The target is a DUF4440 domain-containing protein from leotiomyceta: MTSIIQNSSPVDVVKAFIACVRTKDVEHMRKMMHPKATACLIRENEPHFKPLAEAIDPLAKAEQELVEVSWDEVEHIDGEYATVWATWSMHWDGELHQLGSSSYSCWKSPLSGWIILTMSDVARPPNDTVRV

The starting binder is a nanobody, numbered sequentially along its chain: QVQLQESGGGLVQPGGSLRLSCAASGSTSSIVTMGWYRQVPGKERELVATITSSGRTKFADSARGRFTISRGNAKNTVYLQMNNLKPEDTAVYYCWSLRLDWPPIETWGQGTQVTVSS

A model of the two together, with the target as the first chain:
């Protein structure tokens, strides 16, 4: 089993969701989110809203290797509701192409445990001081 | 944003040929794959062919050997040459592009009708 998220914390669910980017396992990602989950993506100084499923589905069509890594996670929990903040990076075929921050909201489903309700993020190109 | 403009569809006899063109404009610098999907009414869109920015191609089994795909370097343009067309190729053909952001961004053209009929 590539990941077990039953009894996992909200931050564990978000990290497992992010880890599926490398394997392009969109079916598993959909199991970690509500069917009506929503994304708000800030790109080019504008917010873009779409179903989270629509945002991730094209991942399966990518030929390139994509690796998302997150750090400095902050989790807040109030009963069946949680938020997870994270800083993240995205590499394409081994090259750093994006940095950003994300905020996830999560709900503790009686059947499934913690699942994602929303994902909002901002992304920017890396600084040119990075040498690799 | 990326905009895609298709051309080249139409009516053709079985055994004939058509060449579809698609030009991308807007935020094209991060486009990493372009290609074509097609849709028959009442069915899901299906892959026809894709080409990456490095030139690697992928074809559906139904297209292999009959269709070729190429990409113009300076124009962000993709071409689908369709030969030996069959009635089963009748569909709306959509240009498609993928920008590699996270999450990845796909864009679809408005579609062009291809009809293979005597």
């Amino acid at each position: 089993m590539t990941s077990i998220i039953q009894n996992s914390s909200p931050v564990d669910v978000v990290k497992a969701f992010i880890a599926c980017v490398r394997t392009k396992d969109v079916e598993h990602m959909r199991k970690m989110m509500h069917p009506k989950a929503t994304a708000c993506l800030i790109r080019e100084n504008e917010p873009h809203f779409k179903p989270l499923a629509e945002a991730i589905d094209p991942l399966a069509k990518a030929e390139q290797e994509l690796v998302e890594v997150s750090w400095d996670e902050v989790e807040h929990i109030d009963g069946e509701y949680a938020t997870v903040w994270a800083t993240w990076s995205m590499h394409w075929d081994g090259e750093l192409h994006q940095l950003g921050s994300s905020s996830y909201s999560c709900w503790k489903s009686p059947l499934s445990g913690w699942i994602i309700l929303t994902m909002s993020d901002v992304a920017r190109p890396p600084n040119d001081t990075v040498r690799v | 944003q990326v905009q895609l403009q298709e051309s080249g569809g139409g009516l053709v006899q079985p055994g004939g040929s058509l060449r579809l063109s698609c030009a991308a404009s807007g935020s094209t610098s991060s486009i990493v794959t372009m290609g074509w999907y097609r849709q028959v009414p009442g069915k899901e869109r299906e892959l026809v062919a894709t080409i990456t920015s490095s030139g690697r191609t992928k074809f559906a089994d139904s297209a292999r050997g009959r269709f070729t795909i190429s990409r113009g370097n300076a124009k962000n343009t993709v071409y689908l040459q369709m030969n030996n067309l069959k009635p089963e190729d009748t569909a709306v053909y959509y240009c498609w592009s993928l920008r590699l952001d996270w999450p990845p961004i796909e864009t679809w053209g408005q579609g062009t009708q291809v009809t293979v009929s005597s």

All structures and binding outcomes here come from prediction rather than measurement.

In the binder's CDR3, Leu100 packs against the target's Gln64, Leu66 and Trp92, while Trp102 lies among Val21, Met29, Leu59, Trp88 and Met90 and hydrogen-bonds to Glu68. What does L100F/W102Y do? Predicted affinity is much lower, so the starting design remains the current lead. Tyr102 keeps the Glu68 bond but loses Met29 and Leu59. Poorer filling of this pocket may contribute, though Phe100 could share the blame.

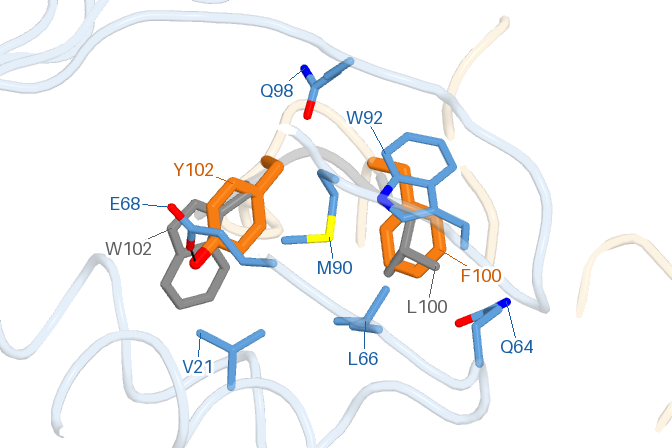
L100F/W102Y near the target's Leu66, Glu68, Met90 and Trp92, with old side chains gray, new ones orange and target residues blue. Only one of the repeated predictions is pictured each time, with dashes for its possible hydrogen bonds; some don't hold up in repeat predictions, and the text doesn't count them.

Glu106, also in CDR3, rests on the target's Pro58 and forms a salt bridge with Lys61. How does E106D fare? The modelled interaction gets weaker. Aspartate keeps the same partners, so the contacts do not explain the loss.

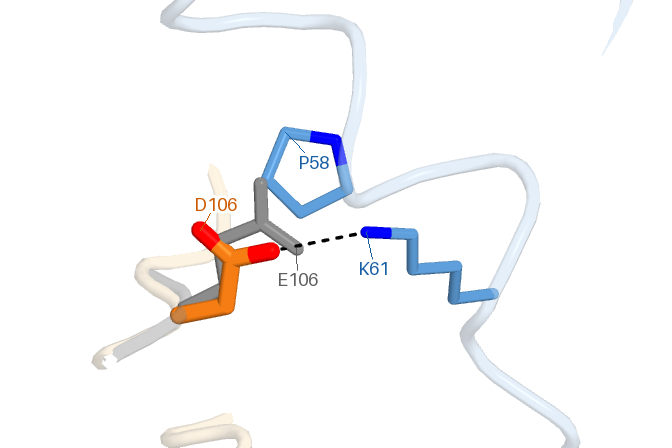
E106D beside the target's Pro58 and Lys61.

The binder's Arg99 has no steady contact, while Leu100 touches the target's Gln64, Leu66 and Trp92. What follows from R99G/L100F? This variant scores below the current lead. Phe100 lies against Trp92 and His97, away from Gln64 and Leu66, and Gly99 only grazes Trp92. Either the displaced ring or a floppier loop could be responsible.

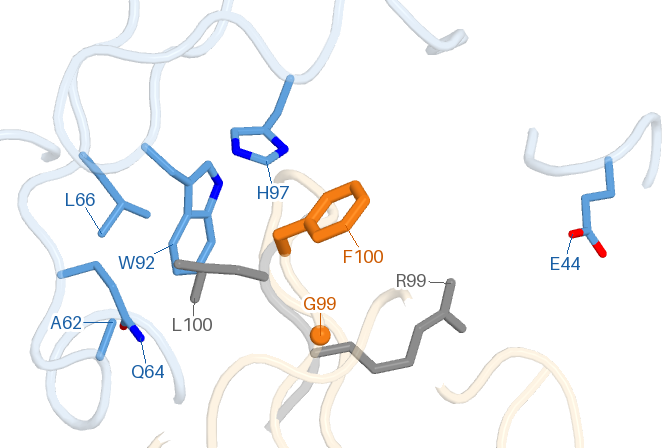
R99G/L100F near the target's Gln64, Leu66, Trp92 and His97.

What if L100K/E106D replaces both the leucine on the target's Gln64, Leu66 and Trp92 and the glutamate paired with Lys61? The calculation favors this variant, which becomes the current lead. Lys100 packs on Trp92 and His97 and makes a backbone hydrogen bond to His97, while the binder's Asp101 gains a salt bridge to the target's Arg43. Since E106D alone was disfavored, the lysine probably supplies the gain, perhaps by laying its chain along the rings with its charge exposed to water.

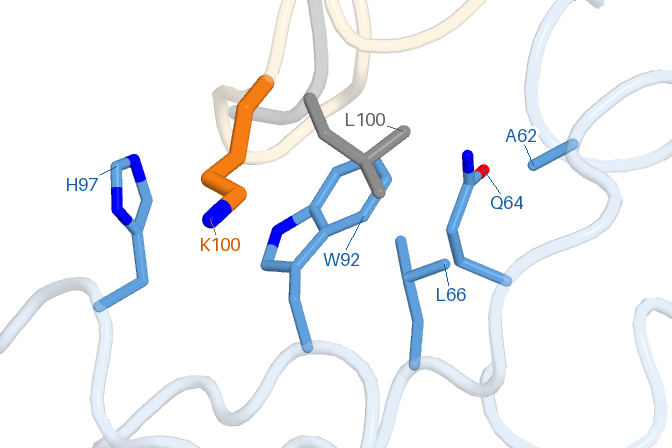
L100K near the target's Leu66, Trp92 and His97.

The binder's Trp102 now contacts the target's Val21, Leu59, Leu66, Trp88 and Met90, and hydrogen-bonds to Glu68. What is the effect of W102K? Predicted affinity is higher, and the mutation is carried forward. Lys102 still packs on Trp88 and Met90 and keeps the backbone bonds to Arg43 and Gln98, but it also forms salt bridges with Glu68 and Asp121. The pocket apparently combines greasy walls with acidic groups, and lysine suits both.

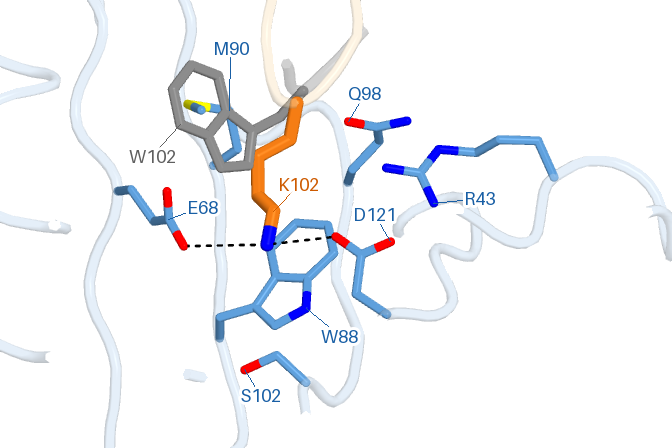
W102K among the target's Glu68, Trp88, Met90 and Asp121.

With the binder's Lys102 paired to the target's Glu68 and Asp121, and Asp106 to Lys61, how does K102F/D106E compare? It scores far below the current lead. Phe102 reaches Val21 and Leu59 but offers the acids no partner. Glu106 keeps its predecessor's contacts and was earlier preferred to aspartate, so the lost charge is the likelier cause.

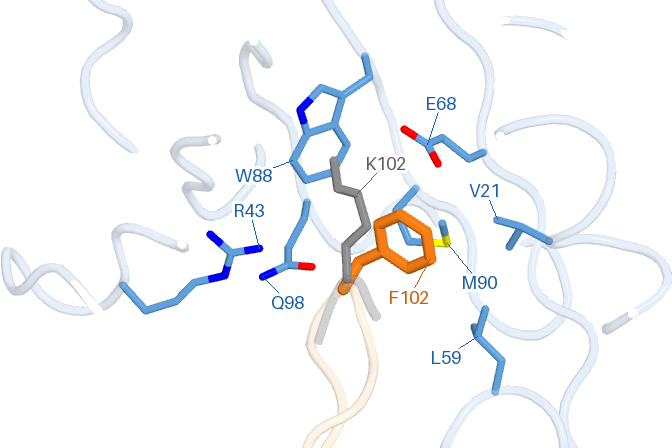
K102F among the target's Val21, Leu59, Glu68 and Trp88.

Thr33 in CDR1 hydrogen-bonds to the target's Gln64, and Lys100 lies on Trp92 and His97. What happens with T33G/K100G? The variant is predicted to weaken binding. Gly33 makes no steady contact, Gly100 offers only a backbone bond to His97, and the binder's Thr50 loses its bond to Glu63. Either missing side chain could matter.

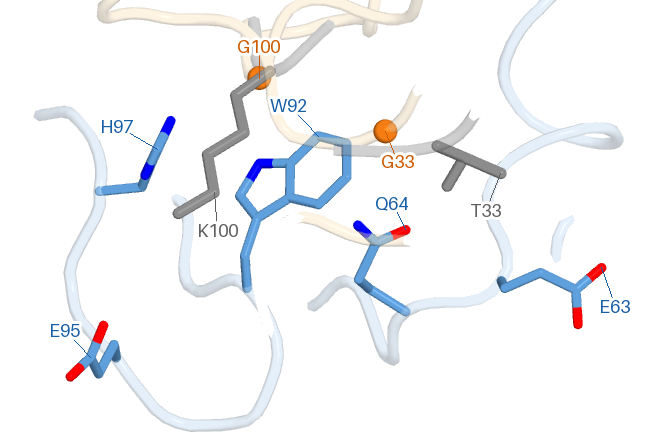
T33G/K100G near the target's Gln64, Trp92 and His97.

Arg56 in CDR2 now only brushes the target's Glu63, and Leu98 in CDR3 touches Ala62. Where does R56N/L98M land? The modelled interaction gets stronger, making this the current lead. Asn56 has no steady contact, whereas Met98 spreads across Pro58, Lys61 and Ala62, and the binder's framework Tyr37 comes to rest on Lys61. Flexible methionine may fit the helix end better, although neither mutation is tested alone.

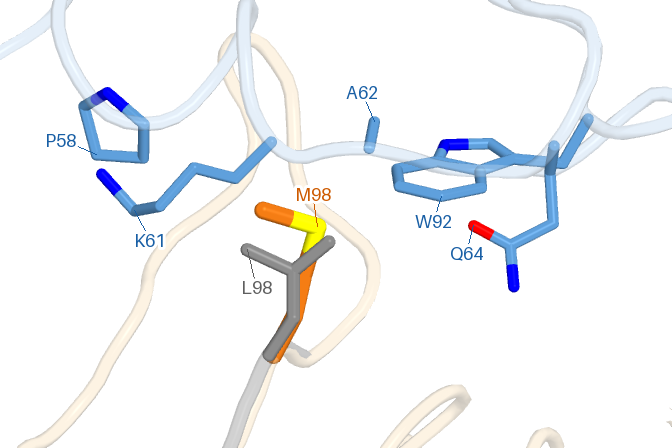
L98M beside the target's Pro58, Lys61 and Ala62.

Val32 in CDR1 packs on the target's Gln64 and Trp92, with a backbone bond to Gln64, and Lys100 lies on Trp92 and His97. What comes of V32H/K100R? The calculation strongly disfavors it. Both new residues keep the same neighbors, but the binder's Thr33 and Thr50 lose their hydrogen bonds to Gln64 and Glu63, and Met98 leaves Pro58. The larger side chains may nudge nearby residues out of place.

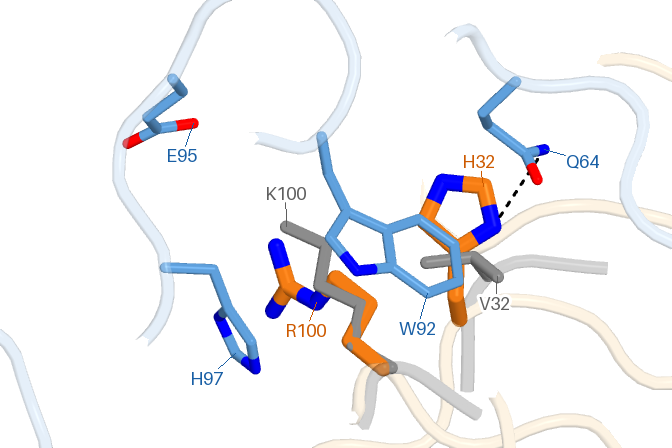
V32H/K100R near the target's Gln64, Trp92 and His97.

Thr52 in CDR2 hardly reaches the target's Glu63 and Gln64, while Lys102 pairs with Glu68 and Asp121. How does T52V/K102L do? Predicted affinity is much lower. Val52 packs on Glu63, and Leu102 touches Val21, Trp88 and Met90 but cannot form salt bridges. Leaving the acids unpaired probably costs more than the packing returns, though Val52 may contribute.

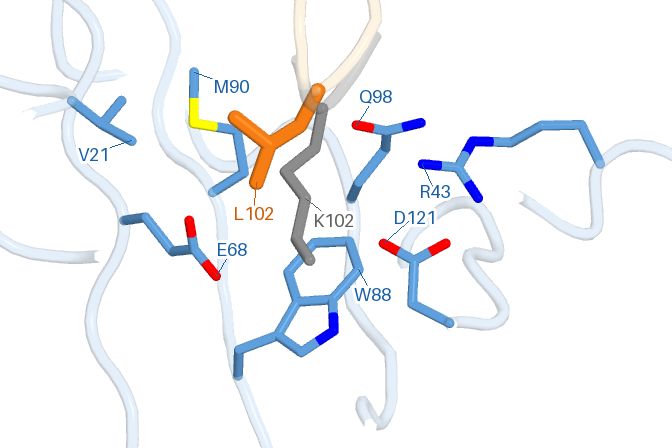
K102L among the target's Val21, Glu68, Trp88 and Asp121.

What does K102W alone do, putting the original residue in place of the lysine paired with the target's Glu68 and Asp121? The variant scores below the current lead. Trp102 regains Val21, Leu59 and Leu66 and hydrogen-bonds to Glu68, but the salt bridges disappear. This agrees with the forward mutation and suggests that charge pairing outweighs broader hydrophobic contact here.

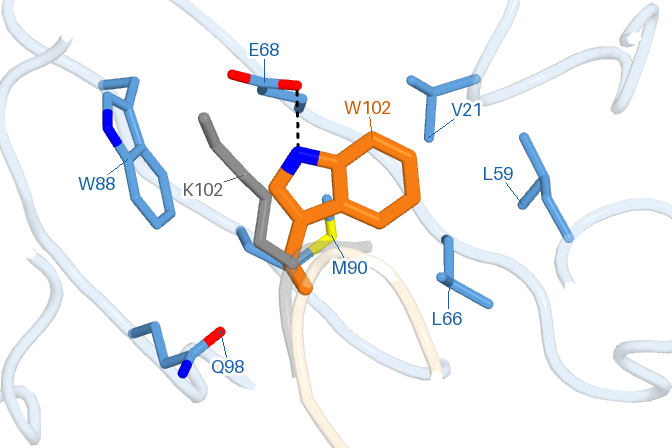
K102W among the target's Val21, Leu59, Leu66 and Glu68.

The binder's Asp101 forms a salt bridge with the target's Arg43 and a hydrogen bond with Gln98, next to Lys102 and its links to Glu68 and Asp121. What about D101W/K102N? The modelled interaction gets weaker. Trp101 packs on Arg43 and Glu44, and Asn102 hydrogen-bonds to Glu68. The binder's Arg99 gains a salt bridge to Glu44, which apparently cannot replace those lost at the mutated positions.

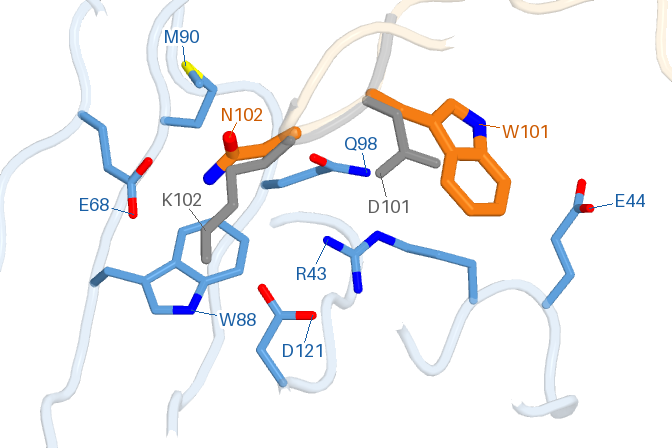
D101W/K102N near the target's Arg43, Glu44, Glu68 and Asp121.

How does K102V compare, with a short branched residue replacing the lysine that reaches the target's Glu68 and Asp121? It is predicted to weaken binding greatly. Val102 keeps the backbone bonds to Arg43 and Gln98 and touches Trp88 and Met90, but reaches neither acid. Those backbone bonds and the shallow packing seem insufficient by themselves.

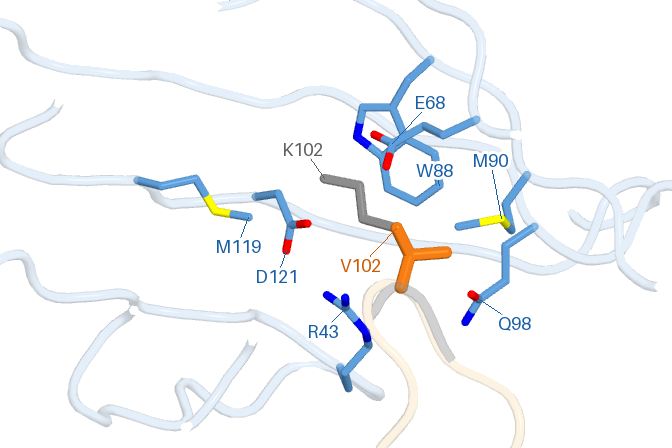
K102V among the target's Arg43, Glu68, Trp88 and Asp121.

The binder's Val32 sits on the target's Gln64 and Trp92, and Met98 on Pro58, Lys61 and Ala62. What results from V32H/M98W? This variant scores far below the current lead, and no reliable binding arrangement emerges. Crowding by the rings is plausible, but there are no trustworthy contacts to confirm it.

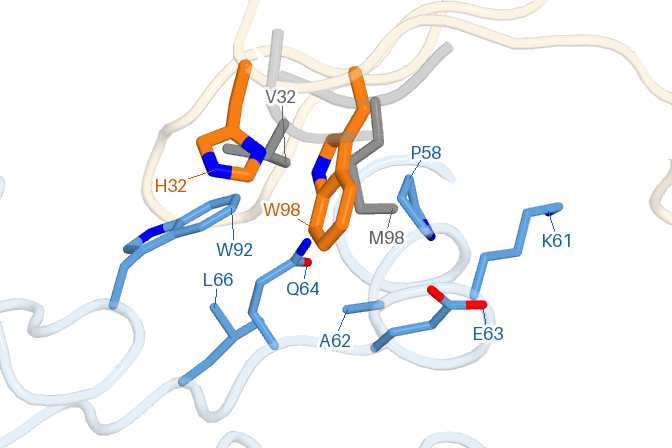
V32H/M98W near the target's Pro58, Lys61, Gln64 and Trp92.

Lys58 in CDR2 just skims the target's Glu63, while Met98 covers Pro58, Lys61 and Ala62. How is K58N/M98E received? It is heavily disfavored by the calculation, which cannot place the binder with confidence. Glutamate may be costly to bury against proline and alanine, or Lys58's charge may matter more than its faint contact implies.

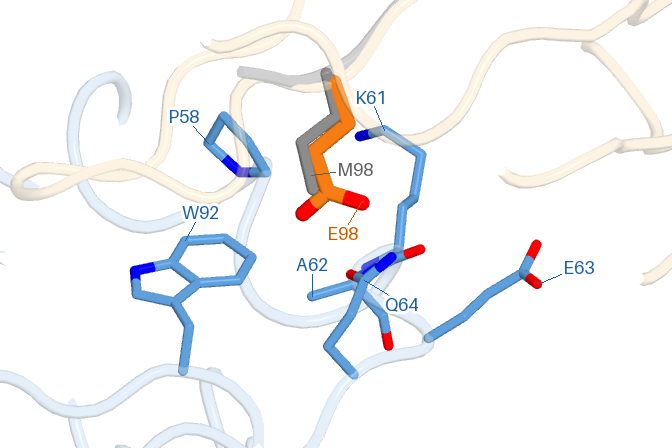
M98E overlaid on the earlier design's pose, near the target's Pro58, Lys61 and Ala62.

Thr50 in CDR2 hydrogen-bonds to the target's Glu63, and Asp106 pairs with Lys61 beside Pro58. What does T50I/D106G bring? Predicted affinity is much lower, and the binder's position is uncertain. Isoleucine has no hydroxyl and glycine no charge, so losing these polar links is a reasonable guess at the cause.

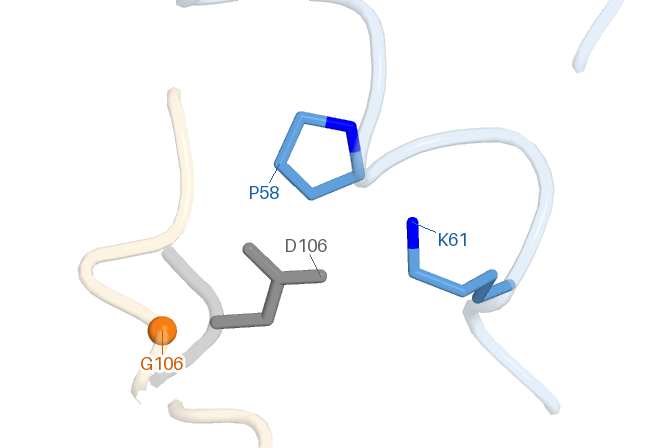
D106G overlaid on the earlier design's pose, near the target's Pro58 and Lys61.

Trp96 in CDR3 packs against the target's Lys61, the same residue that pairs with Asp106. What happens under W96Y/D106G? The modelled interaction gets weaker. Tyr96 still packs on Lys61, joined by the binder's Trp108, but Gly106 only grazes Pro58. The missing salt bridge is a likely cost. Because this variant tolerates Gly106 better, T50I may have added to the previous loss.

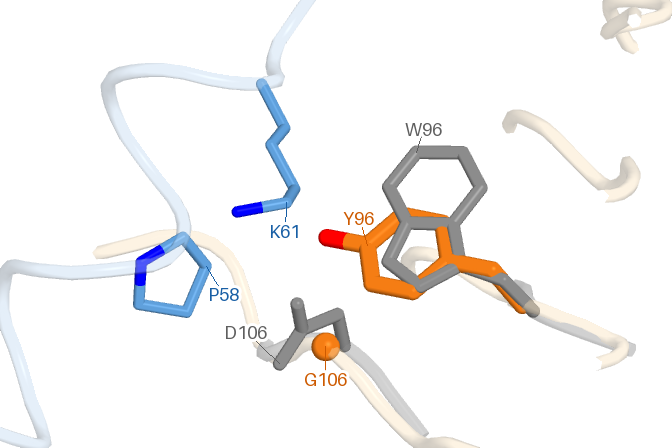
W96Y/D106G beside the target's Pro58 and Lys61.

The binder's Arg99 lightly touches the target's Trp92, while Lys102 lies on Trp88 and Met90 and pairs with Glu68 and Asp121. What is the result of R99A/K102G? The variant scores far below the current lead and yields no dependable structure of the complex. Glycine would empty the pocket and loosen the loop, though a contribution from Ala99 cannot be excluded.

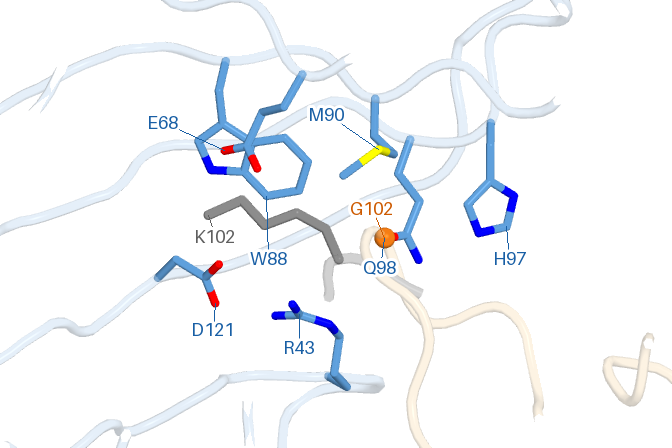
K102G near the target's Glu68, Trp88, Met90 and Asp121.

The best design overall carries R56N/L98M/L100K/W102K/E106D, scores far above the start and has a confidently predicted interface: QVQLQESGGGLVQPGGSLRLSCAASGSTSSIVTMGWYRQVPGKERELVATITSSGNTKFADSARGRFTISRGNAKNTVYLQMNNLKPEDTAVYYCWSMRKDKPPIDTWGQGTQVTVSS

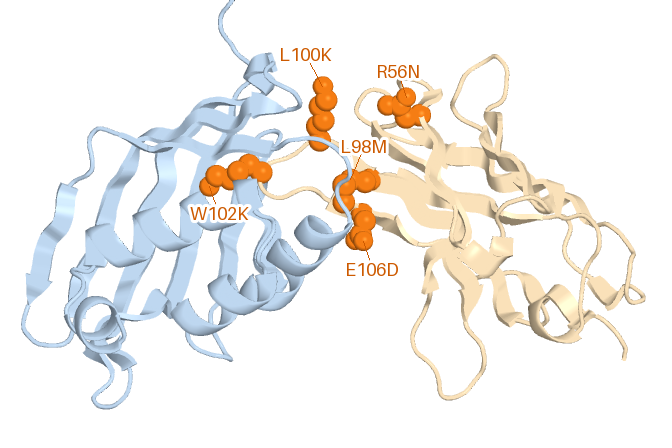
The final complex, with the target pale blue, the binder pale orange and side chains that differ from the start as orange spheres.

The predictions favor a binder anchored through CDR3. The clearest preference is lysine at binder position 102, long enough to pass the target's Trp88 and Met90 and charged to meet Glu68 and Asp121. Around it, they favor Asp101 facing the target's Arg43, Lys100 along Trp92 and His97, and flexible, nonpolar Met98 over Pro58, Lys61 and Ala62. Position 106 appears to need an acid for the target's Lys61, with glutamate preferred in the only direct comparison, although the best design has aspartate.

In CDR1 and CDR2, the favored design keeps compact Val32, with Thr33 and Thr50 hydrogen-bonding to the target's Gln64 and Glu63. The calculations argue most firmly against uncharged residues at binder position 102, however well they pack. On the weaker evidence of paired mutations, they also discourage histidine at 32, tryptophan or glutamate at 98, phenylalanine or arginine at 100, and glycine in place of a contacting side chain.